Scientist: The target is a helix-turn-helix transcriptional regulator from Collinsella, possibly just one domain of it: MPATTLAGMDTFLRKTLGQNIKARREELGLSKVDLCIAADIQRPILDRIEQGLGNIRLDTLQSLADVLKTTPSDLIKDPNEQ

The starting antibody Fv is: VH: QVQLQESGPGLVKPSETLSLTCTVSGGSISSSGYQWGWIRQPPGKGLEWIGSIYHSGRAYYNPSLKSRVTISVDTSKNQFSLKMNSMTAADTAVYYCAREEAILLGGPRPIVVIVIHYWGQGTLVTVSS VL: QSALTQPPSVSGAPGQRVAISCTGSSAYIGARNAVHWYQQLPRTAPKLLIYGNSNRASGVPDRFSGSQSGTSASLVITGLQPEDEADYFCQSDPYRSIGDVFGTGTKVTVL

In silico complex, binder last:
Amino acid sequence: MPATTLAGMDTFLRKTLGQNIKARREELGLSKVDLCIAADIQRPILDRIEQGLGNIRLDTLQSLADVLKTTPSDLIKDPNEQ
Amino acid sequence: QVQLQESGPGLVKPSETLSLTCTVSGGSISSSGYQWGWIRQPPGKGLEWIGSIYHSGRAYYNPSLKSRVTISVDTSKNQFSLKMNSMTAADTAVYYCAREEAILLGGPRPIVVIVIHYWGQGTLVTVSS
Amino acid sequence: QSALTQPPSVSGAPGQRVAISCTGSSAYIGARNAVHWYQQLPRTAPKLLIYGNSNRASGVPDRFSGSQSGTSASLVITGLQPEDEADYFCQSDPYRSIGDVFGTGTKVTVL
Repeated sequence: MPATTLAGMDTFLRKTLGQNIKARREELGLSKVDLCIAADIQRPILDRIEQGLGNIRLDTLQSLADVLKTTPSDLIKDPNEQ
Repeated sequence: QVQLQESGPGLVKPSETLSLTCTVSGGSISSSGYQWGWIRQPPGKGLEWIGSIYHSGRAYYNPSLKSRVTISVDTSKNQFSLKMNSMTAADTAVYYCAREEAILLGGPRPIVVIVIHYWGQGTLVTVSS
Repeated sequence: QSALTQPPSVSGAPGQRVAISCTGSSAYIGARNAVHWYQQLPRTAPKLLIYGNSNRASGVPDRFSGSQSGTSASLVITGLQPEDEADYFCQSDPYRSIGDVFGTGTKVTVL
């Protein structure tokens, strides 16, 4: 258990965001290191986000969306919805 | 060396559904980092992206065509396919399948670009009575 | 909306220089969106020439070069040769739901 994340308990939105970022990164064939460098974020931040354990700032969300060639709205959208 | 070959009917009647298949050889459709696209070109005119699909089945479509297009992938056959409903004469075109590749360009602000390196030879689809 | 605009045609004599512009809005060309260029010979599939504004694809001669400034990109052909007579398309890959966007195309004629 990541002890540092007890205050940031999982929500549906955080899990959805983490799953979508990971899926999109893998679609593009990007490593976590490459994504962090391109989006100008620290690796521990990305690790927490992809695990569904982190709060994300809107500017961080936009930066990730930019590198992943998608939008913030697509990243928070439930992958099972039409 | 990856090669792509379109197959399907060359003639479609108005209002019917176009169905094309792209067979991939010299590489696996299941390789990550690629998306598998369909692009068309009316005779004497420009190129129009129709949509692309990842081996996971997740697809992205041109908004202007989205309502009548479905792209699918069959990894066991190393193929992906296009279905386009409600064909009209305006849909007469050469249809290309393609492999799109994401490339991370270096520099002080690295960016990802998605380029089309491999194209099929194209297949003419005519919509006529 | 008209995404990427190119002149319909340009011409030059053998050995001369021609330039093809590709103009869009910041949604299609800018710091976050690079431009790619394709050559299409008659009755053939397009072939990648330039990607990421200025990188030549493998096997593309040095006489082809690309650049980007503001919301415009340019393909330059120096030392024009008869085999360069073709259609040329710019392309960008803007964010997500727009997808791949191609320019209107330019026919290069070698006089």

Where do they meet?

Colleague: All structures and binding effects here are computed; none is measured. H: and L: mark the heavy and light chains, numbered sequentially, and unprefixed residues are the target's. Heavy CDR1 and CDR2 gather around E27, with H:Y54 also reaching R24. Heavy CDR3 covers L28, L30, D34, A38 and K69, while the light chain meets D66 and K69.

Scientist: What do H:Q35D and H:Y60W do to this starting template?

Colleague: Predicted affinity is about unchanged, so the template stays. Neither side chain at H:35 holds a steady contact. The tryptophan rests against E27, which the tyrosine only grazed, but H:Y54 loses its hydrogen bond to R24.

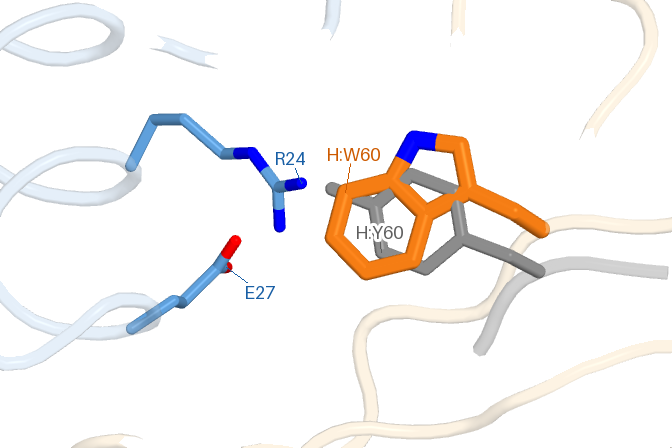
H:Y60W near R24 and E27, with the old side chain gray, the new one orange and target residues blue. Only one of the repeated predictions is pictured each time, with dashes for its possible hydrogen bonds; the description keeps to bonds found in a majority of the models.

Scientist: And H:G33R with H:Y54L?

Colleague: This candidate is expected to be a weaker binder. In CDR1, H:G33 makes a backbone-to-backbone hydrogen bond with E27; arginine bonds to the G29 backbone instead. Leucine still lies against E27 but has no hydroxyl to offer R24. Either loss could matter.

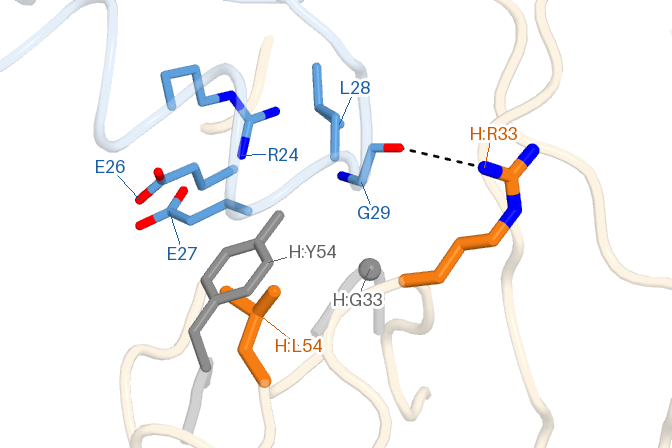
H:G33R and H:Y54L beside R24 and the stretch from E26 to G29.

Scientist: What about H:G33E, H:S56V and H:L104E?

Colleague: They are predicted to diminish binding sharply. No reliable pose emerges, so the new contacts are unknown. The original H:G33 bonds to E27 and H:L104 touches L30 and D34, so both glutamates might meet repulsion from target acids.

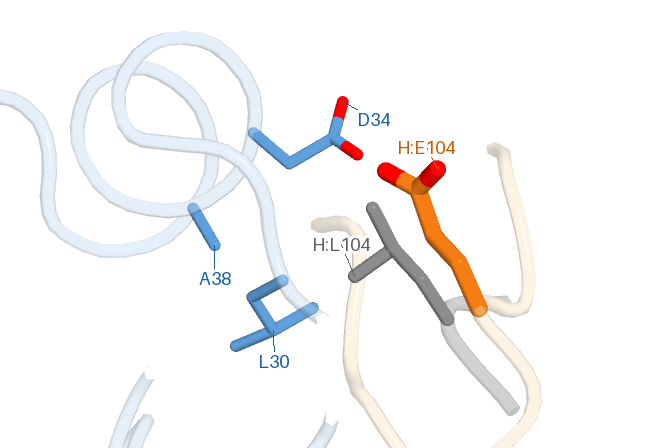
H:L104E laid onto the earlier pose, with L30, D34 and A38.

Scientist: How does a candidate with H:Y54S, H:Y60W and L:Y95T fare?

Colleague: It is expected to enhance affinity and becomes the template. In CDR2, the small serine gives up tyrosine's bond to R24 for one to E27. H:W60 now lies against R24 and T70, hydrogen bonding to T70. New links also join H:Q35 to R24, H:S56 to E27 and H:R58 to D74. These apparently outweigh light CDR3 losing tyrosine's contacts with D66 and K69. H:Y60W brought no gain earlier, so its surroundings may matter.

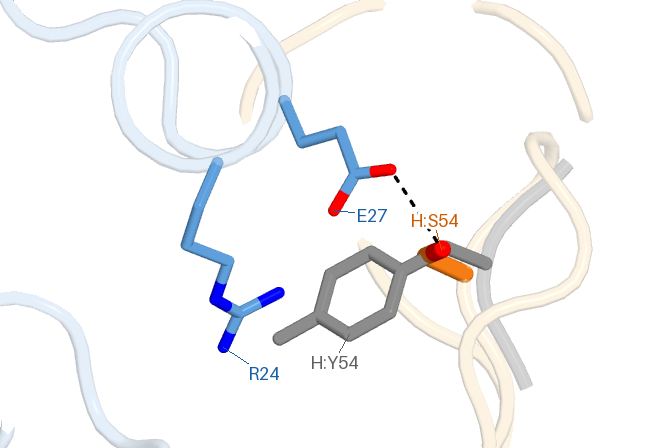
H:Y54S with R24 and E27, the old binder laid onto the new pose.

Scientist: From there, what happens with H:S54N and H:W60L?

Colleague: The predicted effect is strongly negative. Asparagine keeps a hydrogen bond to E27, but leucine makes none of tryptophan's contacts with R24 and T70. The recently gained links from H:Q35, H:S56 and H:R58 also disappear, suggesting that these contacts support one another.

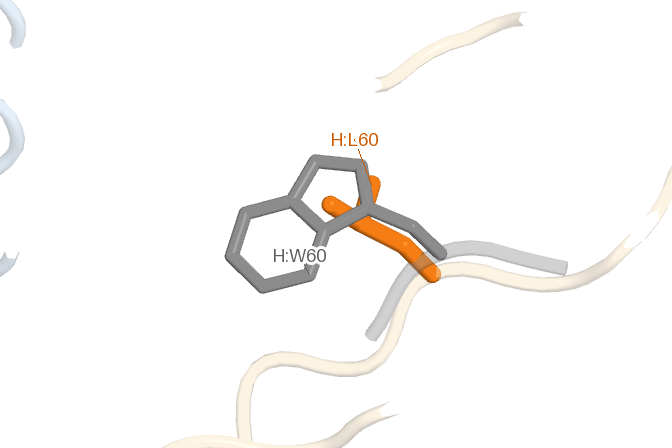
H:W60L, the old binder laid onto the new pose, with no target residue close enough to draw.

Scientist: Suppose we combine H:G33D, H:P110F and L:T95G.

Colleague: Expect a much weaker binder. The backbone bond from H:33 to E27 goes, as does the bond from H:S54, perhaps because aspartate brings another negative charge nearby. In CDR3, phenylalanine adds D34 to proline's contact with I37, without rescuing the candidate. L:T95 had little contact to lose.

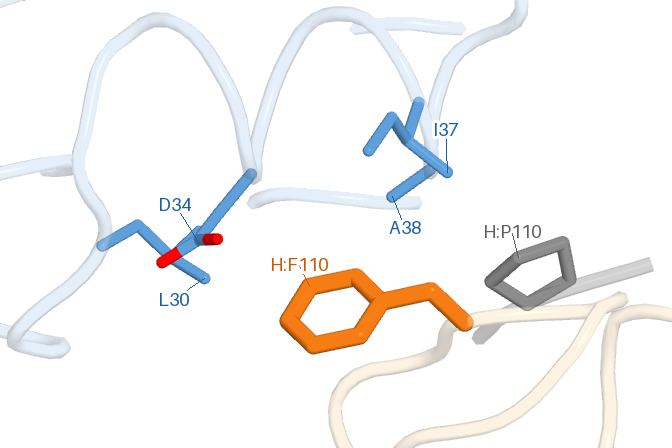
H:P110F beside L30, D34, I37 and A38.

Scientist: And H:G33H together with H:A102R?

Colleague: These are expected to reduce affinity greatly. Histidine loses glycine's bond to E27. Arginine keeps alanine's contact with L28 and reaches the E27 backbone, but the pose shifts, and H:Q35 and H:W60 let go of R24. The added bulk may not fit here.

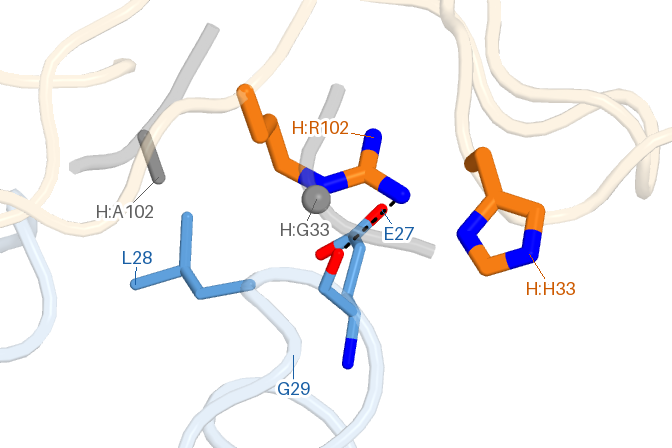
H:A102R and H:G33H near E27, L28 and G29.

Scientist: What comes of H:G33S and H:R58Y?

Colleague: The pair is predicted to diminish binding. Even serine fails to keep the backbone bond to E27, and uncharged tyrosine cannot replace arginine's salt bridge with D74. H:S54 and H:S56 also release E27.

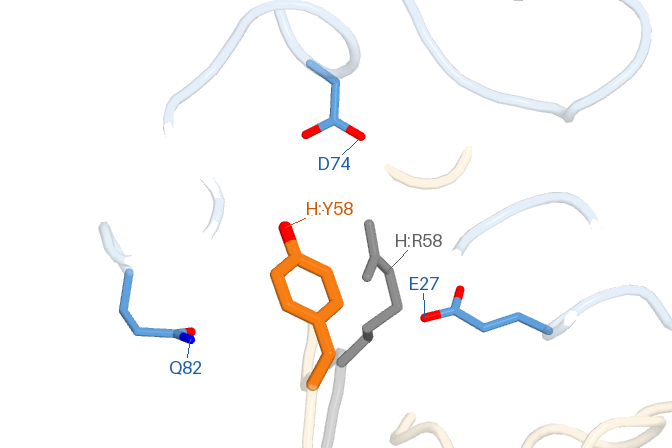
H:R58Y with E27, D74 and Q82, the old binder laid onto the new pose.

Scientist: Within heavy CDR3, how about H:L104M and H:I114Y?

Colleague: The predicted effect is heavily negative. Methionine touches D34 as leucine did. Tyrosine retains isoleucine's contact with K69 and adds L28 and a hydrogen bond to R24. However, H:A102 leaves L28 and H:V112 loses its backbone bond to K69. The ring may crowd the loop, though the contacts don't fully explain so large a drop.

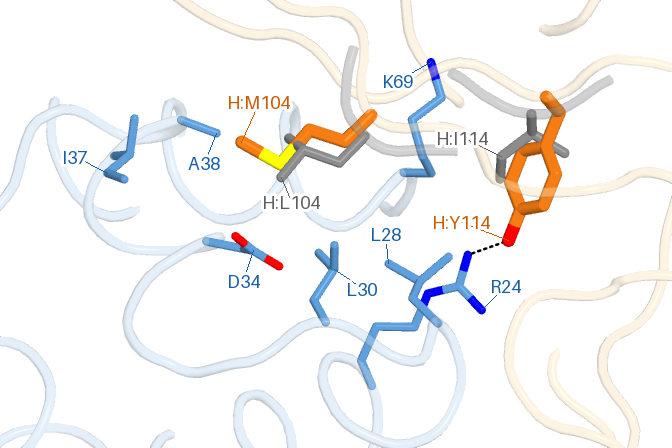
H:I114Y and H:L104M with target residues including R24, L28, D34 and K69.

Scientist: What is the outlook for H:S56N, H:R58K and L:R32L?

Colleague: Together they are expected to reduce affinity. Asparagine preserves the bond to E27, and lysine the salt bridge with D74, although it sits near the like-charged K77. In light CDR1, leucine forfeits arginine's hydrogen bond to S63. That loss or the repulsion could be responsible.

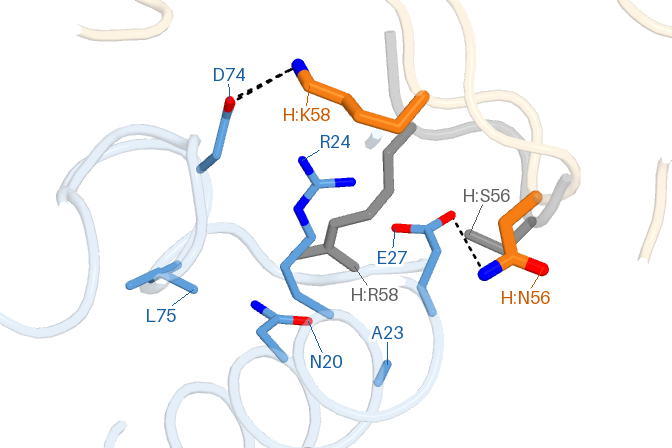
H:R58K and H:S56N with target residues including R24, E27 and D74.

Scientist: And H:S54Q paired with H:W60S?

Colleague: Predicted binding stays about level, and the template is kept. Glutamine touches E27 without serine's hydrogen bond, and H:S60 abandons R24 and T70. New CDR3 contacts, H:L104 with L30 and H:P110 with A38, may compensate. So tryptophan does not seem indispensable.

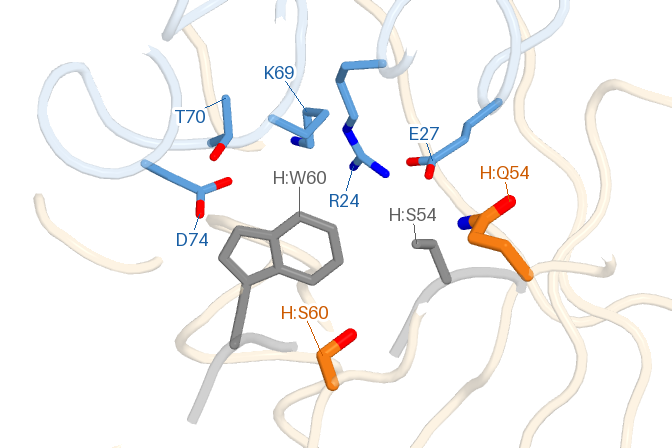
H:S54Q and H:W60S with R24, E27, K69, T70 and D74.

Scientist: Where do H:G33D, H:P110K and L:R96G lead?

Colleague: To a candidate expected to be a far weaker binder. Lysine keeps proline's contact with I37 and forms a salt bridge with D34, but aspartate again loses the backbone bond to E27. Glycine removes arginine's contact with K69, and the salt bridges from L:D93 to K69 and H:R58 to D74 both break.

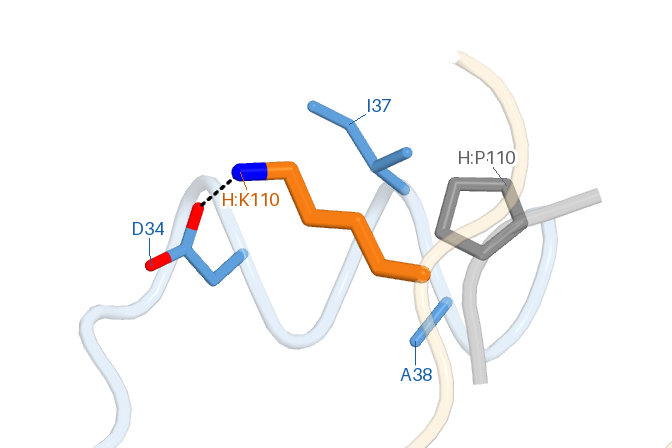
H:P110K beside D34, I37 and A38.

Scientist: What about H:G33T with H:W60S?

Colleague: The predicted effect is negative. Threonine only brushes L28 and G29, and serine gives up R24 and T70. E27 loses its bonds to H:33, H:S54 and H:S56. Since H:W60S was tolerated alongside H:S54Q, losing glycine is the likelier cause, though that remains an inference.

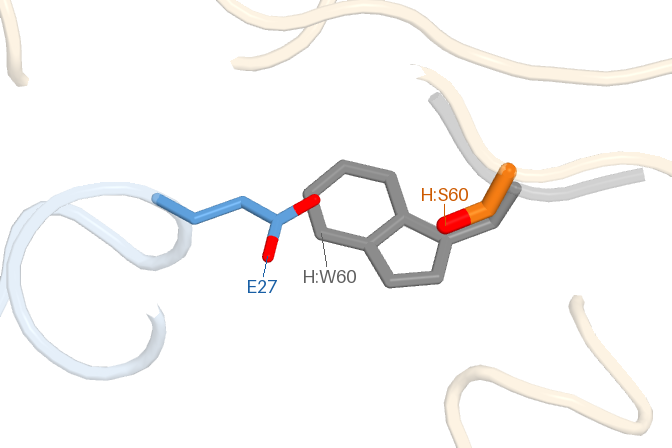
H:W60S near E27, the old binder laid onto the new pose.

Scientist: How do H:H55Y and L:A34P turn out?

Colleague: They are predicted to boost binding, and both enter the template. Tyrosine's larger ring rests against E27, which histidine scarcely reached. H:S32 gains bonds to the E26 and G29 backbones, while H:V112 loses its backbone bond to K69. L:34 has no steady contact before or after; proline might stiffen light CDR1, but its share is unknown.

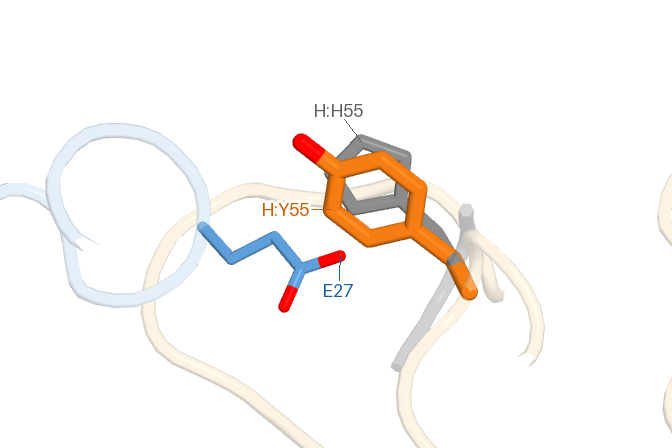
H:H55Y beside E27.

Scientist: On that template, what do H:W60Y, H:V112I and L:R96G do?

Colleague: The predicted effect is roughly neutral, so none is kept. Tyrosine covers R24 and T70 like tryptophan and hydrogen bonds to both. Isoleucine keeps valine's L30 contact, reaches A38 and restores the backbone bond to K69. Against that, glycine sheds arginine's contacts with K69 and T70, and H:S32 loses both new bonds.

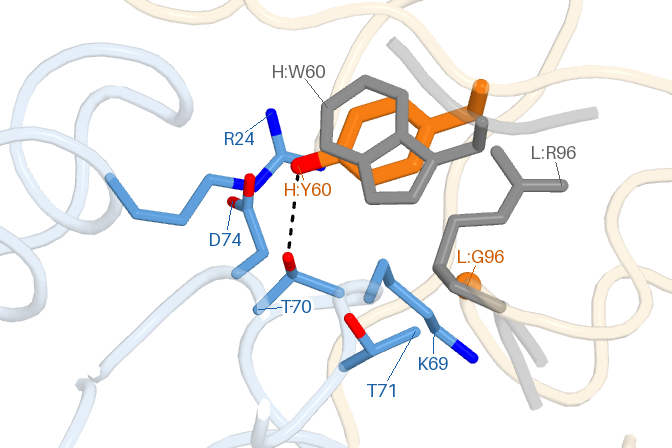
H:W60Y and L:R96G with R24, K69, T70, T71 and D74.

Scientist: And H:Q35D with L:D93E?

Colleague: This candidate is expected to be a stronger binder and becomes the template. Aspartate turns glutamine's hydrogen bond to R24 into a salt bridge, despite lying near E27. The longer L:E93 keeps the salt bridge with K69 but loses its backbone bond. H:V112 and L:R96 gain bonds to K69, though L:R96 nears the positive R24 and H:S32 loses its bonds. H:Q35D made no steady contact in the earlier candidate, so it may need H:35 already positioned against R24.

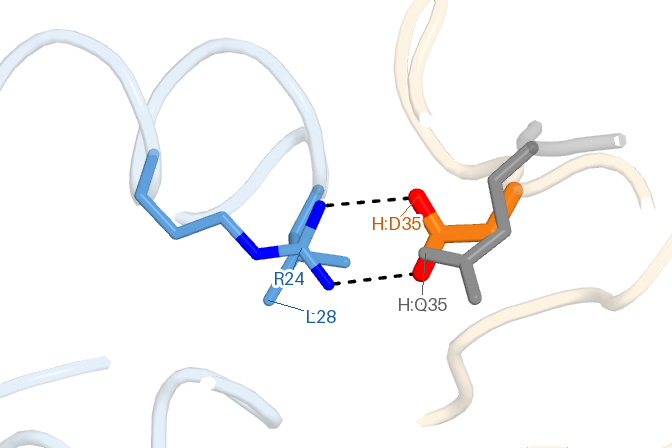
H:Q35D beside R24 and L28.

Scientist: Which design comes out best overall?

Colleague: That one, carrying H:Q35D, H:Y54S, H:H55Y, H:Y60W, L:A34P, L:D93E and L:Y95T. It is expected to be a far stronger binder than the start, and its interface is confidently modelled: VH: QVQLQESGPGLVKPSETLSLTCTVSGGSISSSGYDWGWIRQPPGKGLEWIGSISYSGRAWYNPSLKSRVTISVDTSKNQFSLKMNSMTAADTAVYYCAREEAILLGGPRPIVVIVIHYWGQGTLVTVSS VL: QSALTQPPSVSGAPGQRVAISCTGSSAYIGARNPVHWYQQLPRTAPKLLIYGNSNRASGVPDRFSGSQSGTSASLVITGLQPEDEADYFCQSEPTRSIGDVFGTGTKVTVL

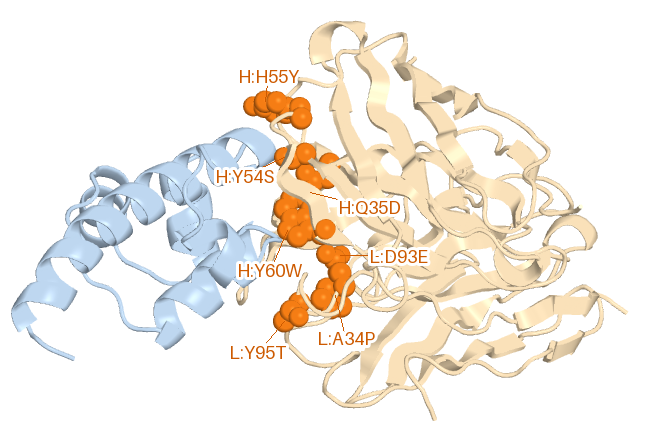
The whole final complex, target pale blue and binder pale orange, with side chains that differ from the start as orange spheres.

Scientist: So what does this target want from a binder?

Colleague: The predictions favor surrounding E27 with a glycine backbone at H:33, small hydroxyl side chains at H:54 and H:56, and an aromatic ring at H:55. They favor complementary charges: aspartate at H:35 for R24, arginine at H:58 for E27 and D74, and an acid at L:93 for K69. Tryptophan or tyrosine at H:60 suits R24 and T70. In heavy CDR3, nonpolar residues at H:102, H:104, H:110, H:112 and H:114 cover L28, D34, I37, L30 and K69.

Above all, they argue against replacing H:G33: every candidate that does so has lower predicted affinity, though each carries other mutations too. Candidates with bulkier residues at H:102, H:110 or H:114, or an acid at H:104, also fare poorly. An extra contact seems to help little when it costs the existing bonds around R24, E27 and K69.